# Substitutions in a helical minibinder against a bacterial protein-tyrosine-phosphatase

This site on a protein-tyrosine-phosphatase from Pseudomonadota asks a binder to fit regular helices against a surface made mostly of loops. Exposed backbone and charged side chains lie beside proline and tyrosine rings, so the binder has to cover nonpolar patches without stranding polar groups away from water. The structures and binding effects here are all computed, not measured, and may be mistaken.

Target sequence: MTKLLMVCMGNICRSPMAQAVAQKMAVEAGLAKQLHFDSAGTHAHHAGERPDPRAETTLSSRGYDAKRIRSRKIVLQDFERFDLILAMDSSNLTDLRRICPPPHLNKVRLFLDFADGITETEVPDPYYGNLAGFDRVLDLCEAGAGGLVKRWGSPNYTL

Starting binder, 65 residues: SREERIEILEEALDIVEDYKFAYLFKASELKDQGESQEAIQRAFRIAEIYRIIYRALYKELQELQ

Structure prediction before any mutation:
Amino acid sequence: MTKLLMVCMGNICRSPMAQAVAQKMAVEAGLAKQLHFDSAGTHAHHAGERPDPRAETTLSSRGYDAKRIRSRKIVLQDFERFDLILAMDSSNLTDLRRICPPPHLNKVRLFLDFADGITETEVPDPYYGNLAGFDRVLDLCEAGAGGLVKRWGSPNYTL
Amino acid sequence: SREERIEILEEALDIVEDYKFAYLFKASELKDQGESQEAIQRAFRIAEIYRIIYRALYKELQELQ
């Protein structure tokens, strides 16, 4: 079981969307028993909250589901428990590296490092934007999640 | 009883979160319609007010658990 943690600031928009997309892609690839996805925030501002409804509506329009996700702040035990910790943007990456125990620093990466065929390196924060901003975030989540599933699961497929 | 207070707080959190959600959607809709920055900012401010209420209720719930 490989455990991956998606991280943004508040854990209500970007990281829940990335979690929901990656989970569905892993299920569709037959990897649900091999890959585990979770999400957390660098901050507790939204702890306990459901995902942003604009994120949920955008996810639902493409067949994804995040209804069971609740916001939480990352804890030190997460750096031990997870095999990969994926920052949505460079600000998230900086915050994670500041608190990450040194032996686990190699687990902390940008989410879009795993995406193929795109030039974007970061997933922008959609919170103060219009609804199209959430569609853009979902596109980027699909690109990053697709790359993750391909790398951790698909090398064993013969076709 | 303590259990009754927990149930009421859980319901209150759901209600307050629904109001917050309505104003987040309103803010994005106003941006799509090209409405004034004042109208957009007011909708985000109302959503923020409900979030602050949510945080206070959430803290009370945690203190009972």

The binder's first helix runs from target Glu49 and Arg50, past Pro53 and Arg54, to the segment from Tyr127 to Leu131. Its second helix meets target Tyr128 and the loop from His45 to Glu49. Each mutant is made from and compared with the working design, the best sequence so far.

## Phenylalanine 44 to leucine

The model suggests that changing phenylalanine 44 to leucine leaves affinity far lower than before. On the second helix, Phe44 rests against target Tyr128, a ring pairing that the smaller leucine probably cannot replace. The mutant cannot be placed reliably on the target, and Phe44 stays.

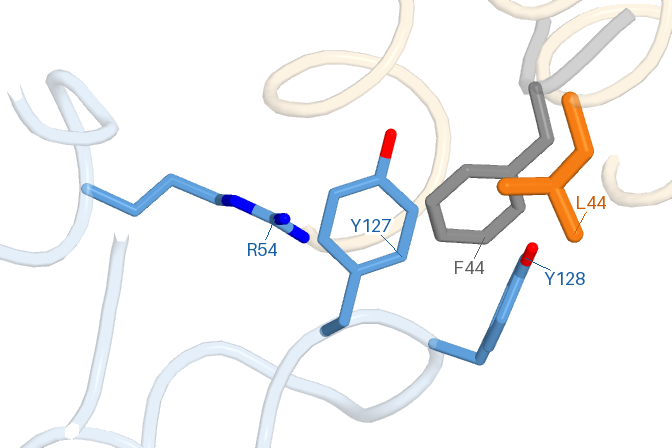
Phenylalanine 44 to leucine near target Arg54, Tyr127 and Tyr128, with the old side chain gray, the new one orange and target residues blue. Each close-up shows one of several predicted models, with close polar atoms joined by dashes; some don't hold up in repeat predictions, and the text doesn't count them.

## Lysine 31 to isoleucine

With lysine 31 changed to isoleucine, predicted binding improves greatly. This first-helix lysine lies against target Gly129 and Asn130 and hydrogen-bonds to the Tyr128 backbone. Isoleucine gives up the bond but still covers the loop, plausibly at less cost in desolvation and lost flexibility. It enters the working design.

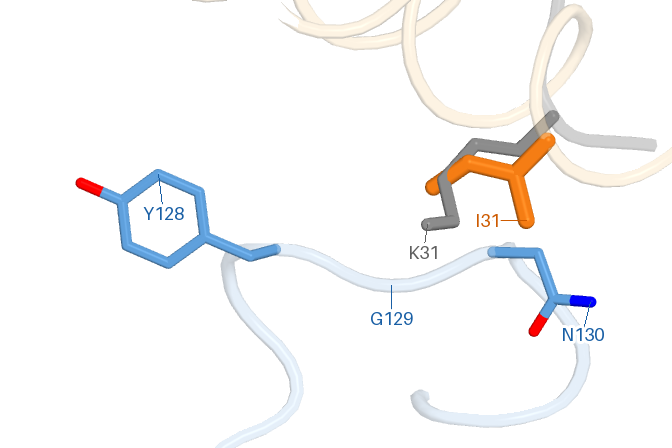
Lysine 31 to isoleucine beside target Tyr128, Gly129 and Asn130.

## Glutamate 17 to leucine

The likely effect of changing glutamate 17 to leucine is stronger modelled binding. Earlier on the first helix, a salt bridge to target Arg50 gives way to leucine packing against both Glu49 and Arg50. Binder Asp18 takes up a bridge to that arginine, and binder Lys20 gains a hydrogen bond to target His46. Leucine may suit the side chains' hydrocarbon stems while its neighbors handle charge. It is carried forward.

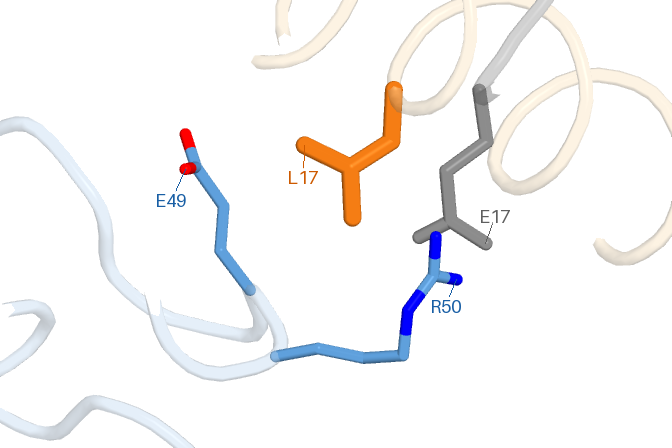
Glutamate 17 to leucine beside target Glu49 and Arg50.

## Leucine 17 to aspartate and phenylalanine 21 to arginine

In the prediction, changing leucine 17 to aspartate and phenylalanine 21 to arginine appears to compromise binding. Asp17 only grazes target Arg50. One turn along, Arg21 keeps the contact with target Pro53 and pairs with Glu56, but brings positive charge near Arg50, where the phenyl ring used to lie. Either substitution could be responsible, and neither is kept.

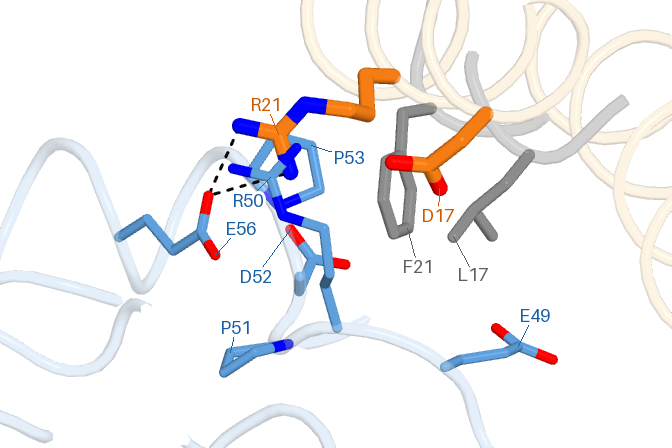
Leucine 17 to aspartate and phenylalanine 21 to arginine, with target Glu49, Arg50, Pro53 and Glu56.

## Leucine 24 to phenylalanine and phenylalanine 44 to glutamate

It seems from the model that the mutant combining leucine 24 to phenylalanine with phenylalanine 44 to glutamate binds much less strongly than the working design. The original residues, one from each helix, meet target Tyr127 and Tyr128. No dependable complex emerges for the mutant, so crowding at 24 and a buried charge at 44 are only conjectures. Both are discarded.

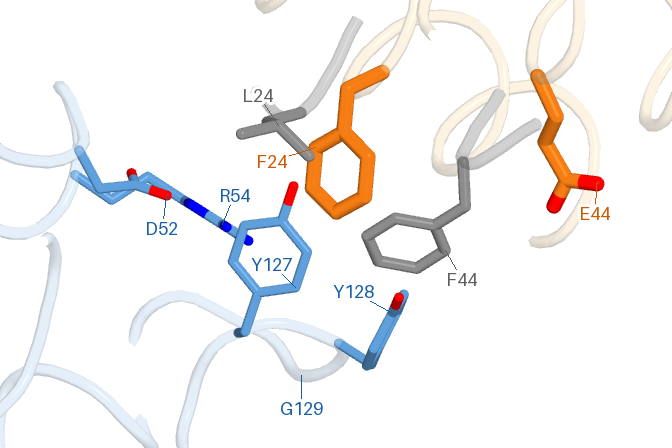
Leucine 24 to phenylalanine and phenylalanine 44 to glutamate, with target Arg54, Tyr127 and Tyr128.

## Leucine 17 to tryptophan

Changing leucine 17 to tryptophan is predicted to reduce affinity sharply. The indole touches target Arg50 and Pro53 but leaves Glu49. Binder Asp18 and Phe21 both lose their contacts with target Arg50, suggesting that so large a ring disrupts its neighbors. Leu17 stays.

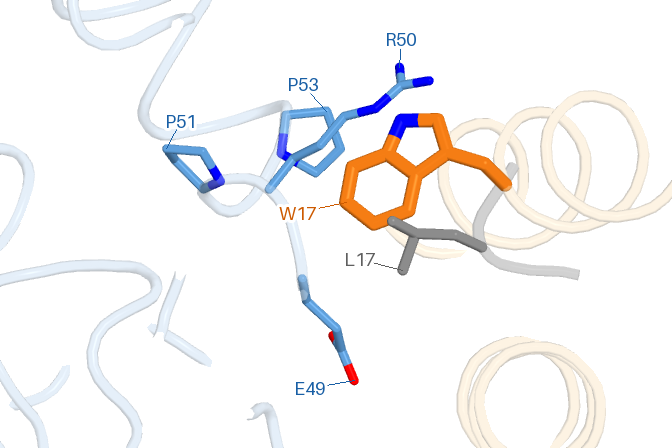
Leucine 17 to tryptophan near target Glu49, Arg50 and Pro53.

## Arginine 55 to tyrosine

The model suggests that changing arginine 55 to tyrosine leaves affinity about where it was. On the second helix, Arg55 contacts target His45 and Ala47 and hydrogen-bonds to the latter's backbone. Tyrosine touches target Ala44 instead, while binder Arg51 settles against target His45, perhaps compensating. The working design is unchanged.

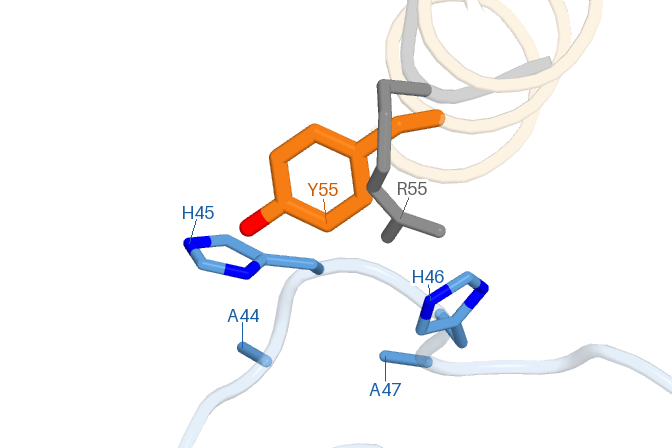
Arginine 55 to tyrosine beside the target loop from Ala44 to Ala47.

## Leucine 17 to aspartate and phenylalanine 44 to glutamate

With leucine 17 changed to aspartate and phenylalanine 44 to glutamate, computed binding weakens severely. Carboxylates replace the nonpolar groups covering target Glu49, Arg50 and Tyr128, and would presumably be costly to bury. The binder's placement is too uncertain to read new contacts, and the pair is dropped.

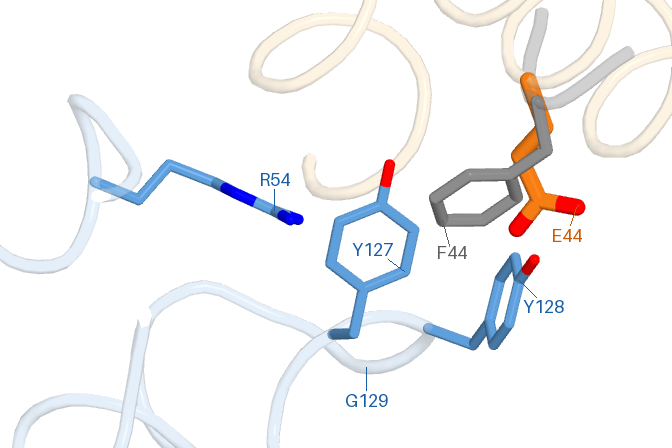
Phenylalanine 44 to glutamate with target Arg54, Tyr127, Tyr128 and Gly129.

## Aspartate 32 to asparagine and arginine 55 to tyrosine

The expected effect of changing aspartate 32 to asparagine and arginine 55 to tyrosine is that binding gets neither appreciably stronger nor weaker. Late in the first helix, Asn32 touches and hydrogen-bonds to target Asn130 just as aspartate does, so the charge seems dispensable. Tyr55 again shifts to target Ala44. Neither is adopted.

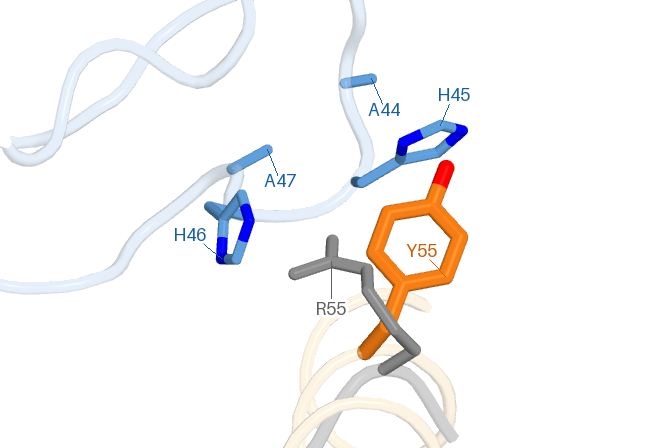
Arginine 55 to tyrosine with target Ala44, His45, His46 and Ala47.

## Leucine 17 to tryptophan and phenylalanine 25 to tyrosine

As modelled, changing leucine 17 to tryptophan and phenylalanine 25 to tyrosine appears to compromise binding badly. On the first helix, Tyr25 keeps target Arg54, trades Pro53 for Leu131 and hydrogen-bonds to Thr57. Binder Asp18 and Phe21 again lose target Arg50. Since Trp17 alone is already very damaging, this says little about tyrosine. Both are set aside.

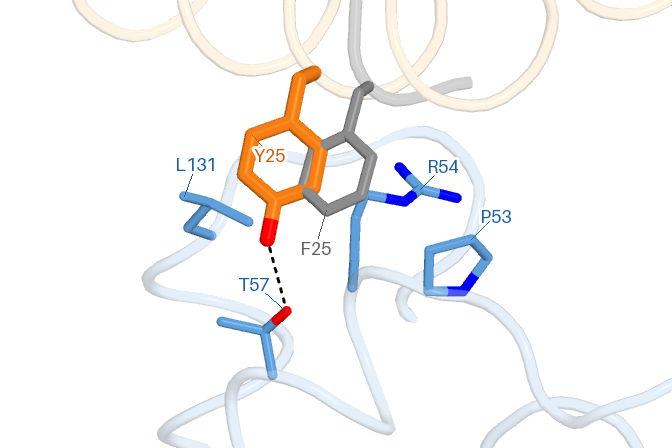
Phenylalanine 25 to tyrosine among target Pro53, Arg54, Thr57 and Leu131.

## Phenylalanine 25 to leucine and tyrosine 54 to methionine

The mutant combining phenylalanine 25 to leucine with tyrosine 54 to methionine seems, in the prediction, to bind far less strongly than the working design. Leu25 retains target Arg54 but loses Pro53. On the second helix, Met54 retains target Glu49 but loses both packing and hydrogen bonding at Gly48. Binder Leu17 and Asp18 also disengage from target Arg50. The loss cannot be assigned to one substitution, and neither is kept.

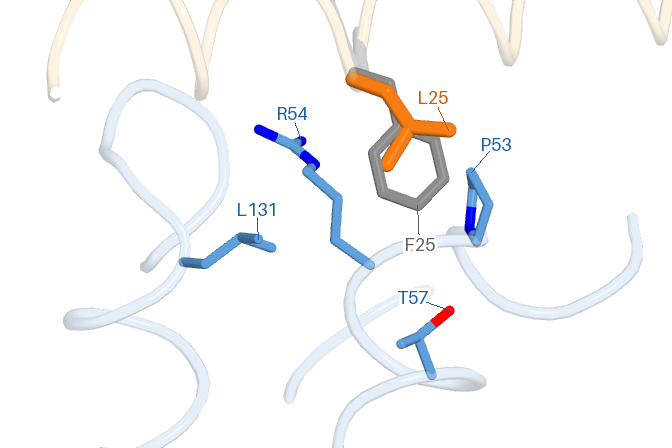
Phenylalanine 25 to leucine among target Pro53, Arg54, Thr57 and Leu131.

## Phenylalanine 25 to methionine and arginine 55 to glutamine

Changing phenylalanine 25 to methionine and arginine 55 to glutamine is predicted to enhance affinity over the working design. Flexible methionine preserves the contacts with target Pro53 and Arg54. Gln55 lies against target His45 and His46 and hydrogen-bonds to the backbone of His45 as well as Ala47. An amide, both donor and acceptor, may suit this exposed loop, but the gain belongs to the pair. Both are carried forward.

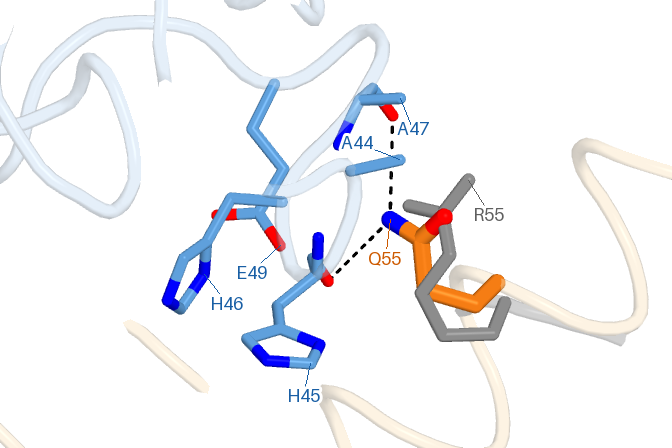
Arginine 55 to glutamine beside target His45, His46, Ala47 and Glu49.

## Lysine 20 to tyrosine

The model suggests that changing lysine 20 to tyrosine lowers affinity. From the first helix, Lys20 forms a salt bridge with target Glu49 and a hydrogen bond with His46. Tyrosine bonds to the glutamate but offers no charge and loses the histidine. A new bridge from binder Arg51 to target Glu49 apparently does not make up the difference, so Lys20 stays.

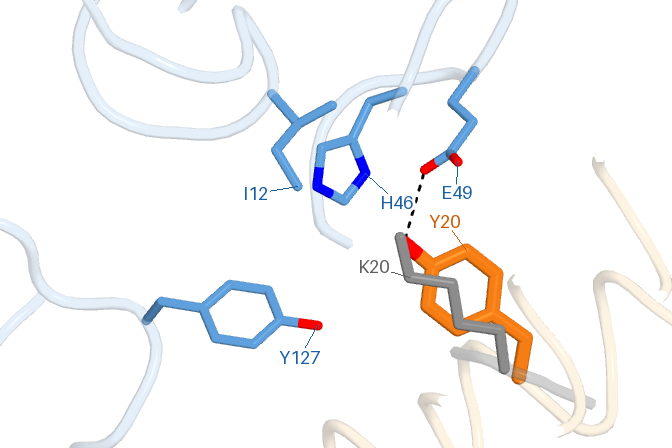
Lysine 20 to tyrosine with target Ile12, His46, Glu49 and Tyr127.

## Tyrosine 54 to phenylalanine

With tyrosine 54 changed to phenylalanine, predicted binding holds roughly steady. The hydrogen bond to the backbone of target Gly48 disappears, while the ring still covers Gly48 and Glu49. The hydroxyl therefore seems to add little. The working design retains tyrosine.

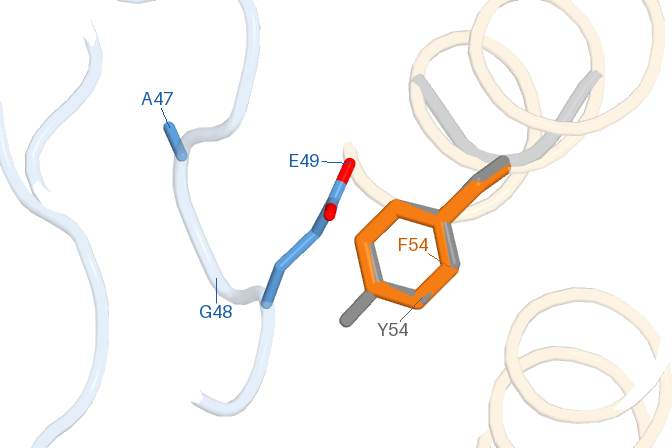
Tyrosine 54 to phenylalanine beside target Ala47, Gly48 and Glu49.

## Lysine 20 to threonine

The likely effect of changing lysine 20 to threonine is weaker computed binding. Threonine makes no persistent target contact, probably being too short to reach His46 or Glu49. Binder Gln55 gains a hydrogen bond to target Glu49, but as with tyrosine, the result argues for lysine's combination of reach and charge. Lysine is retained.

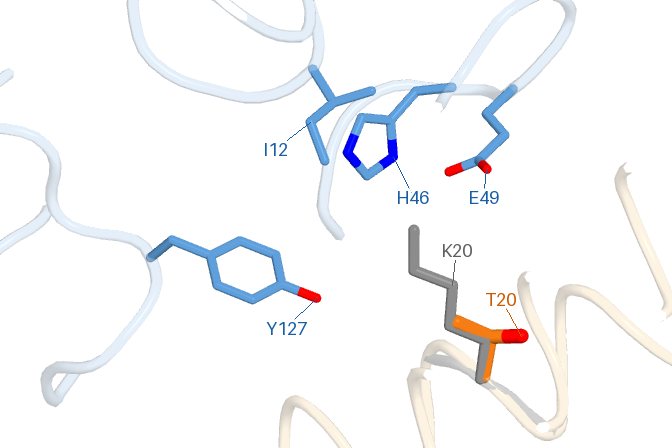
Lysine 20 to threonine with target Ile12, His46, Glu49 and Tyr127.

## Leucine 24 to tryptophan

In the calculation, changing leucine 24 to tryptophan appears to compromise binding heavily. The indole adds target Tyr128 to leucine's contact with Tyr127, but binder Phe21, Met25 and Ser28 lose their packing against target Arg50, Pro53 and Asn130, respectively. The extra bulk may keep the first helix from seating, and Leu24 stays.

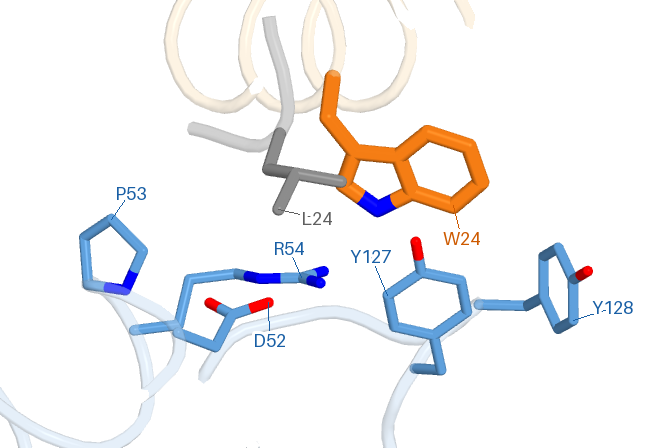
Leucine 24 to tryptophan near target Pro53, Arg54, Tyr127 and Tyr128.

## The resulting design and what the target favors

The best design overall combines glutamate 17 to leucine, phenylalanine 25 to methionine, lysine 31 to isoleucine and arginine 55 to glutamine. It is predicted to bind far better than the start, with a confidently modelled interface.

Final binder: SREERIEILEEALDIVLDYKFAYLMKASELIDQGESQEAIQRAFRIAEIYRIIYQALYKELQELQ

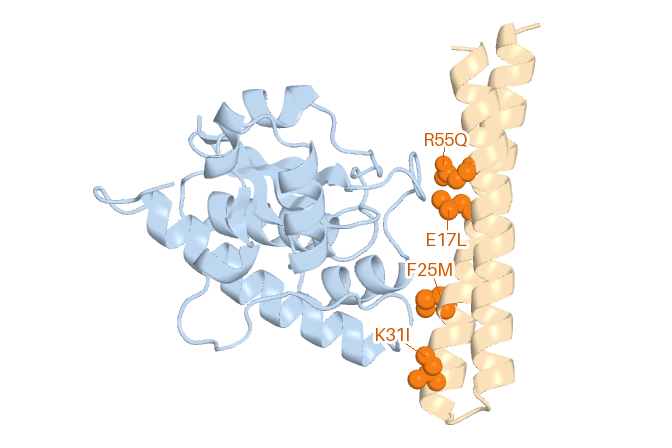
The whole final complex, with the target pale blue, the binder pale orange and side chains that differ from the start as orange spheres.

On the binder's first helix, the predictions favor medium-sized nonpolar side chains: Leu17 against target Glu49 and Arg50, Leu24 against target Tyr127, and Ile31 over target Gly129 and Asn130. Binder Phe21 and Met25 cover target Pro53. Complementary charges flank this packing, with binder Lys20 meeting target Glu49 and binder Asp14 and Asp18 meeting target Arg50.

On the second helix, they favor phenylalanine at 44 against the target's paired tyrosines, and accept tyrosine or phenylalanine at 54 over target Gly48. Glutamine at 55 engages the loop backbone, though its benefit is seen only together with binder Met25.

The predictions argue against tryptophan at binder positions 17 or 24, against giving up Lys20 or Phe44 and, less certainly, against aspartate at 17 or arginine at 21. They favor side chains that fit their own patch while leaving their neighbors' contacts largely intact.